# Reshaping a minibinder against a nucleotidyl transferase domain

The target is a polymerase nucleotidyl transferase domain-containing protein from unclassified Chloroflexota, possibly just one domain of it.

Target sequence: MIGSKAVRQILYSLRKEAEQVLGKNLVDIFLFGSYAREDFTAESDIDILIVVNKSLTREEKNKMSCIISALSLENEVVIAYVIYKKEFFDNVGTPLILNVKEEGVKG

Starting binder, 85 residues: SKYENLSKKEQKKADKMYRRMAKKAVELLKLNNIKVDDKKTEKELIRYMREEGLLYAPGSPTSPDGFTYALGPAAPGQALMIEVN

In silico complex, binder last:
Amino acid sequence: MIGSKAVRQILYSLRKEAEQVLGKNLVDIFLFGSYAREDFTAESDIDILIVVNKSLTREEKNKMSCIISALSLENEVVIAYVIYKKEFFDNVGTPLILNVKEEGVKG
Amino acid sequence: SKYENLSKKEQKKADKMYRRMAKKAVELLKLNNIKVDDKKTEKELIRYMREEGLLYAPGSPTSPDGFTYALGPAAPGQALMIEVN
Repeated sequence: MIGSKAVRQILYSLRKEAEQVLGKNLVDIFLFGSYAREDFTAESDIDILIVVNKSLTREEKNKMSCIISALSLENEVVIAYVIYKKEFFDNVGTPLILNVKEEGVKG
Repeated sequence: SKYENLSKKEQKKADKMYRRMAKKAVELLKLNNIKVDDKKTEKELIRYMREEGLLYAPGSPTSPDGFTYALGPAAPGQALMIEVN
């Protein structure tokens, strides 16, 4: 079971690599779900929201998938990620957005 | 590569992971206000993951308004992606 420190290292690595792929298109990365709430178990997945300015190109999506898959494999944990445009994040009240605003941890 | 080429032990391990990923996908769909039949959607996603041998498959059996999602590869350590368009 990975703990909070390992998840923070995963977030740090993700941000660094995402900055190289997305550049100024990257707005924020948030952890949410059980790891953000500190109620995770051995079976818990890492839940991540990535906020971007513009829809990703196919190449950007492929590169992001490779980054996150490598982190998932290296740490033997499922990483689930959702990509929102900032306009959507700012203007829509999905349950995910409400959870991120209440419990989210910036990566 | 293909699920049917795996041993029965390997298939059982893959199915455990596919069920985990399918349940997570349904959870995230609900967090995005996408209404689904949980058990039906999980079964469809598991079948999709088996058939594709997922490393990274775009799309899904559901594609509601403004949302497209993809399931990551099905092996341990694989990512699950949902994209909001």

The site centers on a target strand running from Ile79 to Tyr84, flanked by a helix bearing Lys61, Ser65 and Ser72, an acidic patch from Glu43 to Asp47, and a hydrophobic surface including Phe88, Pro95 and Leu96. Initially, the binder's second strand pairs with the target strand, while its first helix reaches from the acidic patch to Pro95.

All structures and outcomes here are computed predictions, and no binding was measured. Each step makes two replacements in the running best, beginning with the starting binder.

## The first helix and the two strands

Step 1. Would you classify the R20N, K24S variant as affinity-enhancing, affinity-reducing or neutral?

Result: Predicted to be strongly affinity-reducing. In the binder's first helix, Arg20 and Lys24 form salt bridges with the target's Asp45 and Asp47, respectively. With short, neutral side chains there, no reliable binding arrangement emerges, plausibly because the acidic patch loses its positive partners.

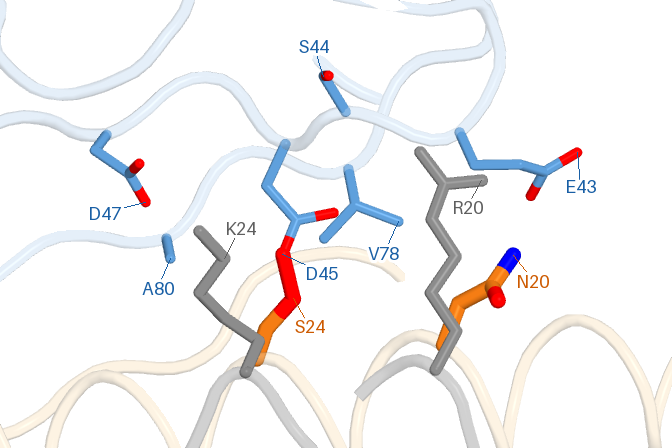
R20N and K24S near the target's Glu43, Asp45 and Asp47, with old side chains gray, new ones orange and target residues blue. Only one of the repeated predictions is pictured each time, with dashes for its possible hydrogen bonds; the text follows the consensus of the predictions, so the two can differ.

Step 2. What are L80I and E83M likely to do to binding?

Result: Little change is predicted, so neither is kept. On the binder's second strand, Ile80 preserves leucine's backbone hydrogen bonds to the target's Ile79 and Tyr81. Met83 gives up a salt bridge with the target's Lys61 but lies against that residue and Ile83, perhaps an even trade.

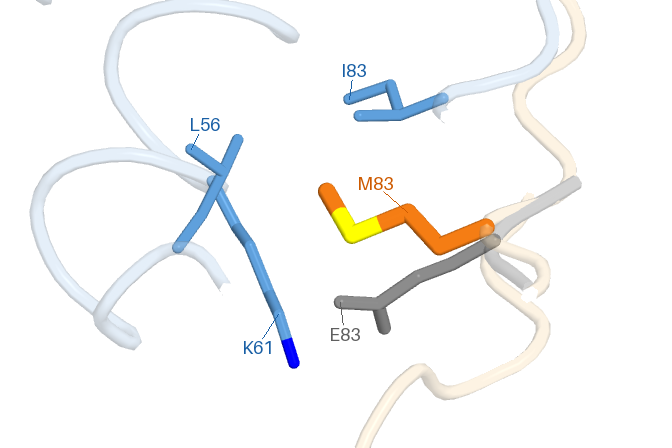
E83M beside the target's Leu56, Lys61 and Ile83.

Step 3. Relative to the running best, is the G72E, P73V variant a tighter or a looser binder?

Result: Much tighter, as modelled, and both replacements carry forward. Neither original residue, in the binder's first strand, holds a steady target contact. Now Glu72 hydrogen-bonds to the target's Ser65 and Tyr81 and pairs with Tyr81's backbone, while Val73 only grazes the target. The binder shifts, and its Ala74 pairs with the target's Ile79.

Glycine is flexible and proline lacks a backbone NH, so replacing both may help this strand join the target's sheet. Their separate contributions are unknown.

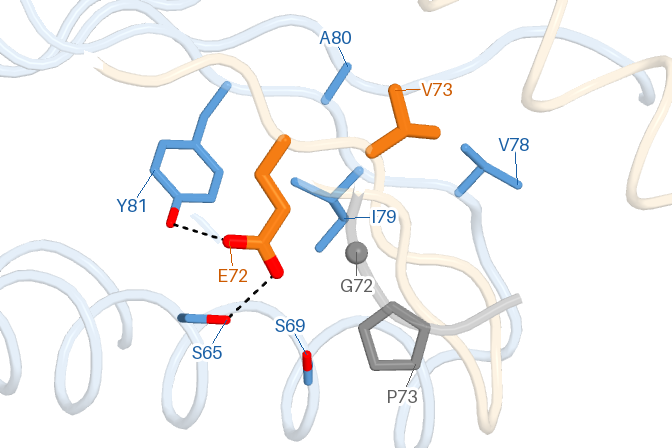
G72E and P73V near the target's Ser65, Ile79 and Tyr81, with the old binder overlaid on the new pose.

Step 4. Does L31K with G66L enhance affinity, reduce it or leave it unchanged?

Result: A sharp reduction is predicted, with no dependable placement of the binder. Its helix residue Leu31 normally rests on the target's Pro95 and Leu96, a nonpolar surface probably ill suited to lysine. The binder's Gly66 has no steady contact, but leucine could strain its loop.

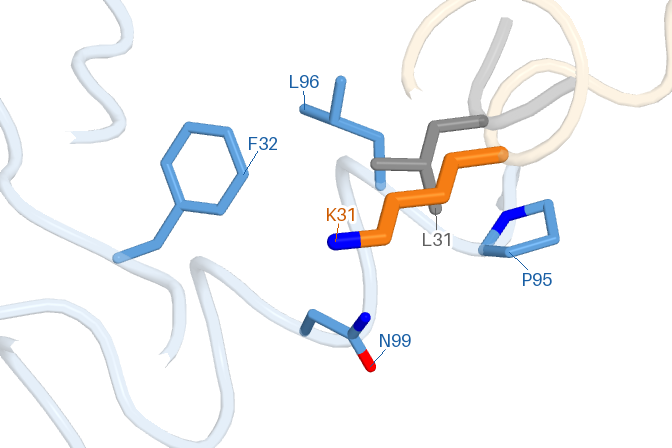
L31K beside the target's Phe32, Pro95, Leu96 and Asn99.

Step 5. How are L31F and E72D likely to affect binding?

Result: They are expected to weaken it greatly. The binder's Phe31 retains leucine's contacts and adds the target's Phe32 and Asn99. However, the binder shifts, and its Asp72 loses glutamate's bonds to the target's Ser65 and Tyr81. Aspartate may be too short to reach, though the bulkier Phe31 could also contribute.

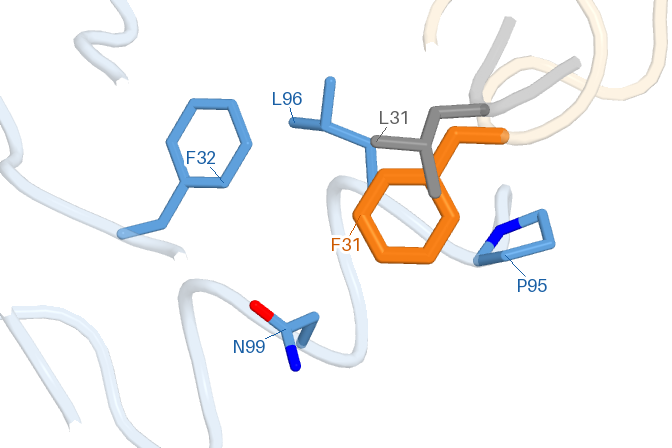
L31F among the target's Phe32, Pro95, Leu96 and Asn99.

Step 6. Is the K24Y, A74T variant tighter or looser than the running best?

Result: Far looser by prediction, with no convincing complex. Tyrosine cannot reproduce the salt bridges from the binder's Lys24 to the target's Asp45 and Asp47. Threonine may also crowd the spot where the binder's Ala74 meets the target's Ile68 and bonds through its backbone to Ser72 and Ile79.

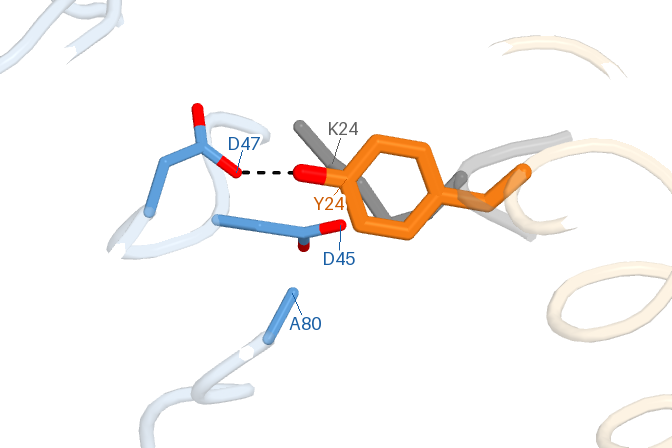
K24Y beside the target's Asp45, Asp47 and Ala80.

## The loops and the ends of the site

Step 7. How would you classify S63D with F67E: enhancing, reducing or neutral?

Result: Affinity-reducing in the model. The binder's loop residues Ser63 and Phe67 both lean on the target's Phe88, and Phe67 also touches its Lys85. Neither acidic replacement holds a contact, and the binder moves. Carboxylates are presumably poor partners for this aromatic surface.

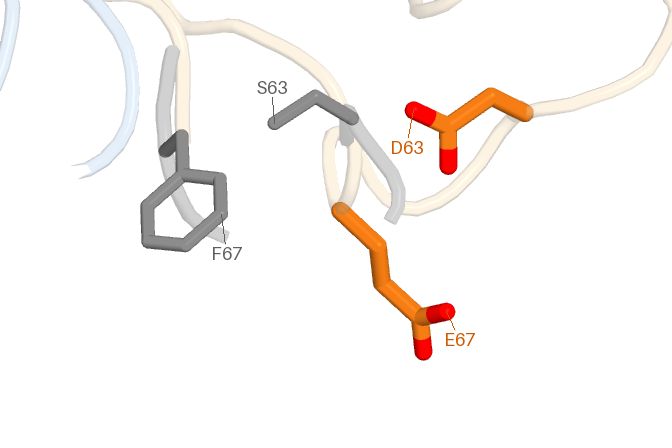
F67E and S63D, with the old binder overlaid on the new pose and no target residue close enough to draw.

Step 8. What is the likely effect of R20M and N32D?

Result: Binding is predicted to be much weaker, and no trustworthy pose is found. The binder's Arg20 bonds to the target's Glu43, Ser44 and Asp45. Methionine offers length without charge and, like asparagine earlier, cannot form salt bridges. Farther along the helix, Asp32 may also disturb asparagine's hydrogen bond to the target's Tyr84.

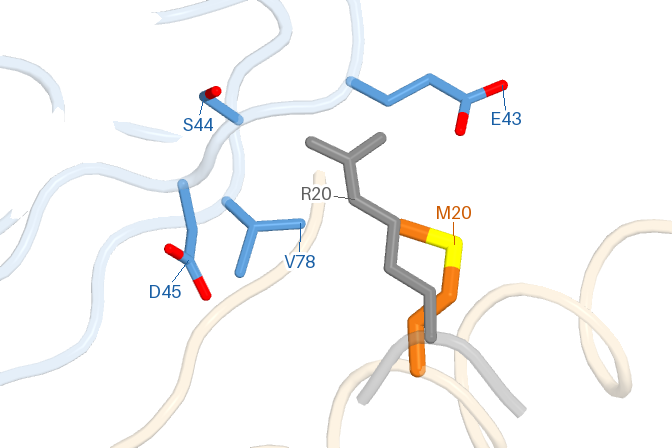
R20M near the target's Glu43, Ser44, Asp45 and Val78.

Step 9. Do P58G and A74P make a tighter or a looser binder?

Result: A far looser one is expected. Binder loop position 58 has no steady contact either way. Pro74 touches the target's Ser69 but loses alanine's contacts, including the backbone pairing with Ile79. The binder shifts, and its second strand pairs with the target again. Proline's ring and missing NH probably disrupt the first strand's fit.

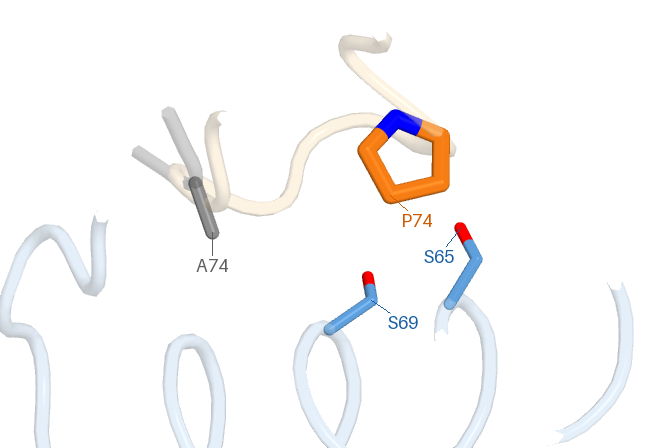
A74P near the target's Ser65 and Ser69, with the old binder overlaid on the new pose.

Step 10. Is the A70I, P76K variant affinity-enhancing, affinity-reducing or neutral?

Result: Predicted to be affinity-enhancing, and both replacements join the running best. The binder's Ile70 keeps alanine's backbone pairing with the target's Ile83 and adds packing against that residue and Lys61. Loop residue Lys76 largely surrenders proline's contacts with the target's Leu73 and Glu76.

Elsewhere, the binder's Asp65 and Phe67 reach the target's Val92, and its Tyr69 meets Phe88. A branched, strand-friendly isoleucine is a plausible source of the gain, but it is not tested alone.

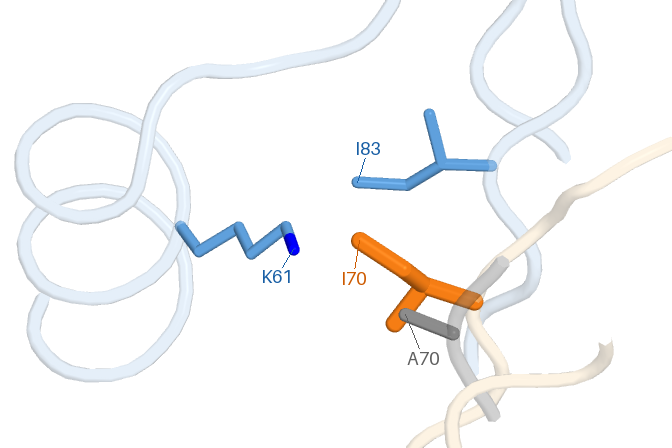
A70I beside the target's Lys61 and Ile83.

Step 11. What are M21L and N85D likely to do to binding?

Result: They are predicted to diminish it sharply. Neither original residue has a steady contact. The binder's Leu21 now brushes the target's Val78, and its terminal Asp85 bonds to the target's Ser55 and Lys85. Yet the binder shifts, losing packing on the target's Val92, Tyr84 and Lys61. The new salt bridge apparently cannot compensate.

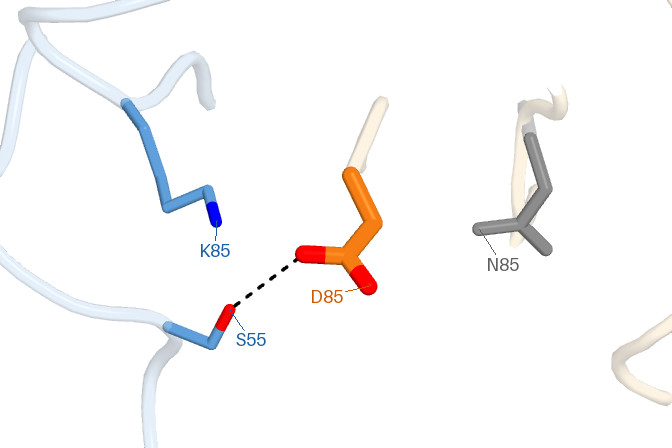
N85D near the target's Ser55 and Lys85, with the old binder overlaid on the new pose.

## The first strand and its surroundings

Step 12. Compared with the running best, is V73I with A74E tighter or looser?

Result: Much looser, as computed. The binder's Ile73 loses valine's faint contacts. Its Glu74 only skims the target's Ser65 and Ser69, without alanine's links to Ile68, Ser72 and Ile79. As with threonine and proline, position 74 may lack room for a larger residue.

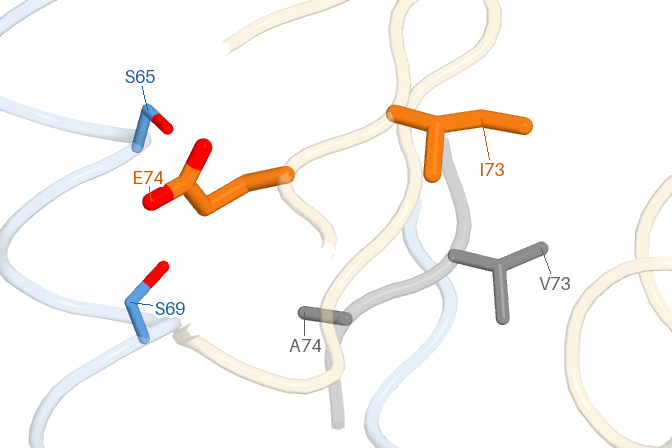
A74E and V73I near the target's Ser65 and Ser69, with the old binder overlaid on the new pose.

Step 13. Would you call N5D with S63I enhancing, reducing or neutral?

Result: Strongly affinity-reducing by prediction. Neither binder loop position now holds a steady target contact, before or after replacement. The binder's Asp65 and Phe67 lose touch with the target's Val92 and Glu87, respectively. A change in loop shape is possible, but direct contacts do not explain the drop.

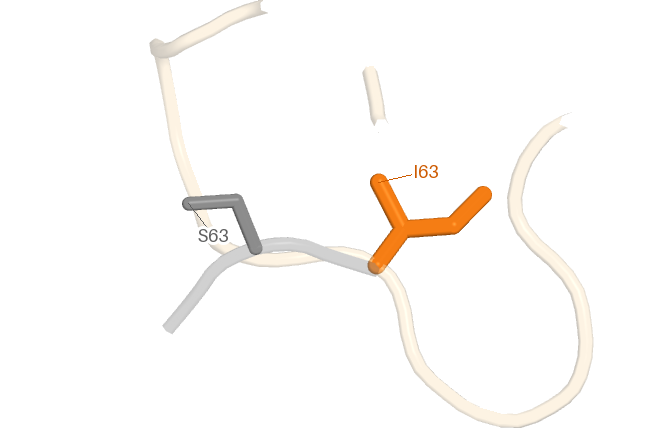
S63I, with no target residue close enough to draw.

Step 14. How is binding likely to respond to L45F and Y56D?

Result: It is expected to weaken greatly. Position 45, in the binder's second helix, has no steady target contact either way. In the following loop, Asp56 loses tyrosine's hydrogen bond to the target's Asn62, and packing on the target's Val92 disappears too. Shorter reach or a disturbed binder fold could be responsible.

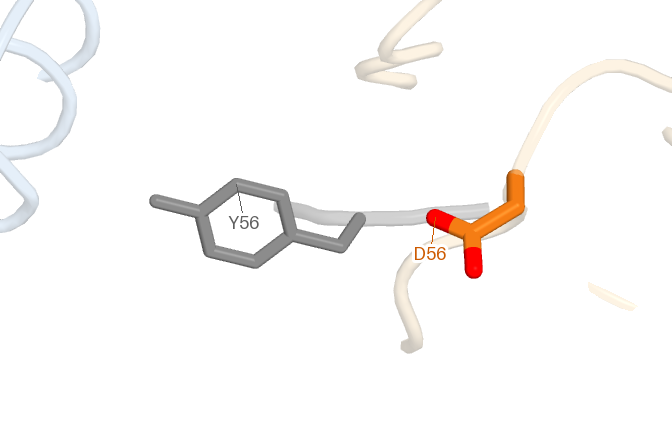
Y56D, with the old binder overlaid on the new pose and no target residue close enough to draw.

Step 15. Is the S63I, N85D variant a tighter or a looser binder?

Result: Far looser in the model. Neither the old nor the new residues hold steady target contacts, yet the binder's loop again releases the target's Glu87 and Val92. Both variants containing Ile63 share such losses, suggesting an indirect effect on the loop.

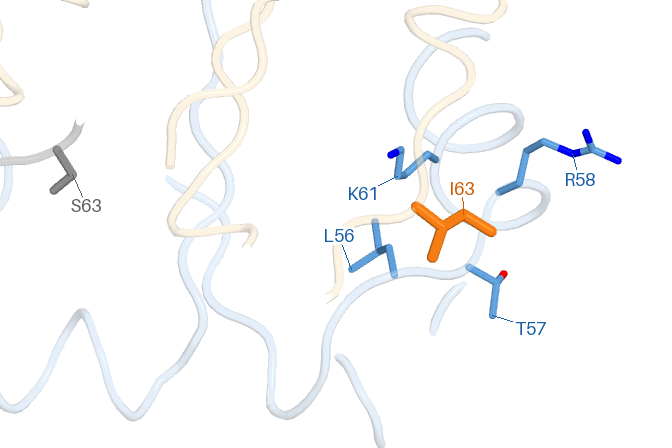
S63I near the target's Leu56, Thr57, Arg58 and Lys61, with the old binder overlaid on the new pose.

Step 16. Is A79T with N85D affinity-enhancing, affinity-reducing or neutral?

Result: Predicted to be affinity-reducing. On the binder's second strand, Thr79 settles against the target's Ser69, which alanine only grazes, while Asp85 holds no contact. These contacts leave the decline unexplained, although every variant containing Asp85 loses ground.

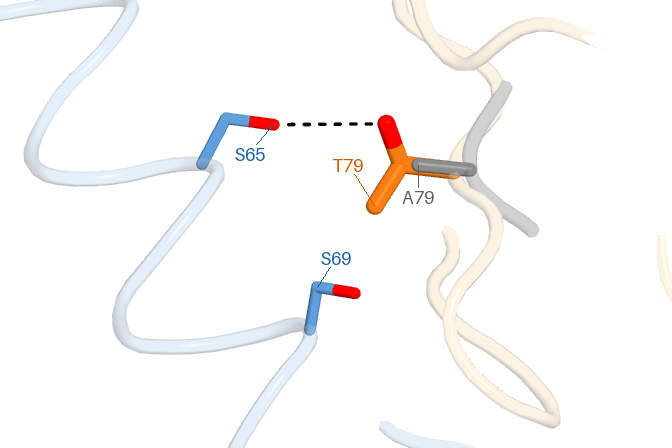
A79T beside the target's Ser65 and Ser69.

Step 17. What will L31F and L71F probably do to binding?

Result: A severe loss is predicted, with no credible docking. The binder's Leu31 rests on the target's Pro95 and Leu96, and its first-strand Leu71 on Val82. Phenylalanines preserve the hydrophobic character but may be too bulky or rigid for these spaces.

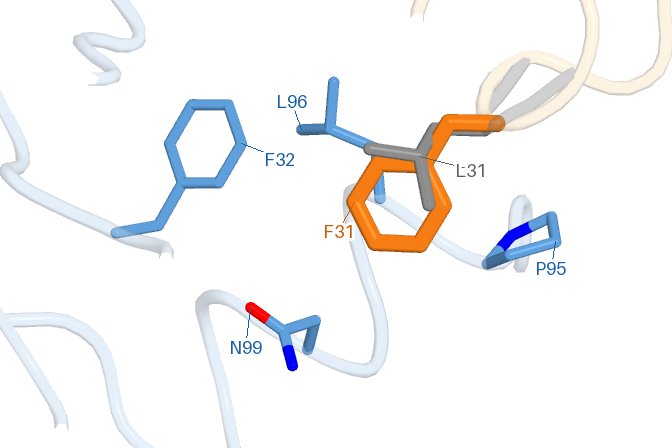
L31F near the target's Phe32, Pro95, Leu96 and Asn99.

Step 18. Against the running best, does L55H with E72Y bind more tightly or more loosely?

Result: Far more loosely, by prediction. The binder's loop residue His55 loses leucine's light touch on the target's Ser65. Its Tyr72 retains none of glutamate's contacts with the target's Ser65 and Tyr81. Together with the aspartate variant, this suggests that both length and chemistry matter here.

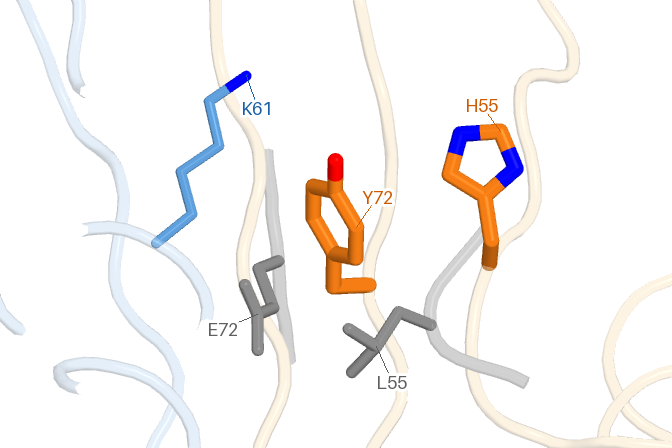
E72Y and L55H near the target's Lys61, with the old binder overlaid on the new pose.

Step 19. How would you classify the effect of I70K and A74Q on affinity?

Result: Affinity-reducing, as modelled. The binder shifts, and both first-strand positions lose their steady contacts, including backbone pairing with the target's Ile83 and Ile79. Lys70 might be repelled by the target's Lys61, while Gln74 again puts a larger side chain in alanine's place.

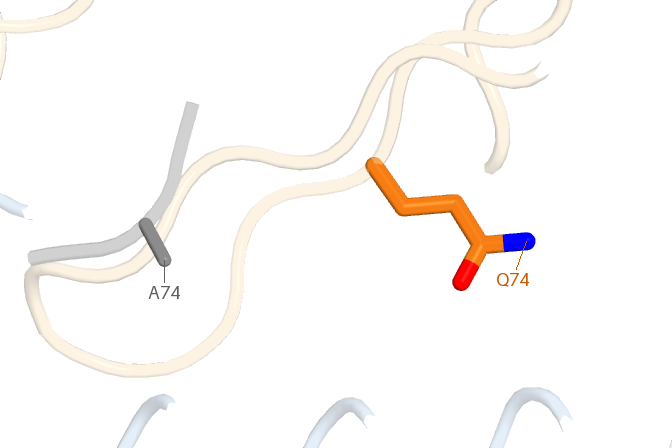
A74Q, with the old binder overlaid on the new pose and no target residue close enough to draw.

## The whole interface

The best design overall comes from step 10 and carries A70I, G72E, P73V and P76K. It is predicted to bind far better than the start, with a confidently modelled interface.

Final binder: SKYENLSKKEQKKADKMYRRMAKKAVELLKLNNIKVDDKKTEKELIRYMREEGLLYAPGSPTSPDGFTYILEVAAKGQALMIEVN

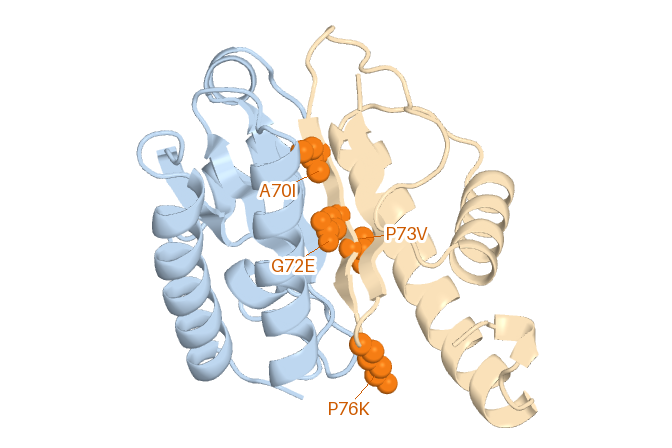
The final complex, with the target pale blue, the binder pale orange and side chains that differ from the start as orange spheres.

What does this target want from a binder? Because replacements come in pairs, preferences at single positions remain inferences.

The predictions favor a strand that pairs with the target's Ile79, Tyr81 and Ile83. Along that binder strand, they favor a branched hydrophobic residue at 70, leucine at 71, glutamate at 72 to reach the target's Ser65 and Tyr81, valine at 73 and a small alanine at 74.

On the binder's first helix, they favor positive Arg20 and Lys24 facing the acidic patch, Leu31 against the target's Pro95 and Leu96, and Asn32 beside its Tyr84. The binder's aromatic Phe67 and Tyr69 cover the target's Phe88, and its Tyr56 bonds to the target's Asn62.

The predictions disfavor neutralizing binder positions 20 and 24, enlarging 74, placing lysine or phenylalanine at 31, and substituting aspartate or tyrosine at 72. They also discourage replacing Ser63, making 67 or 85 acidic, and trading established strand and loop contacts for an isolated new one.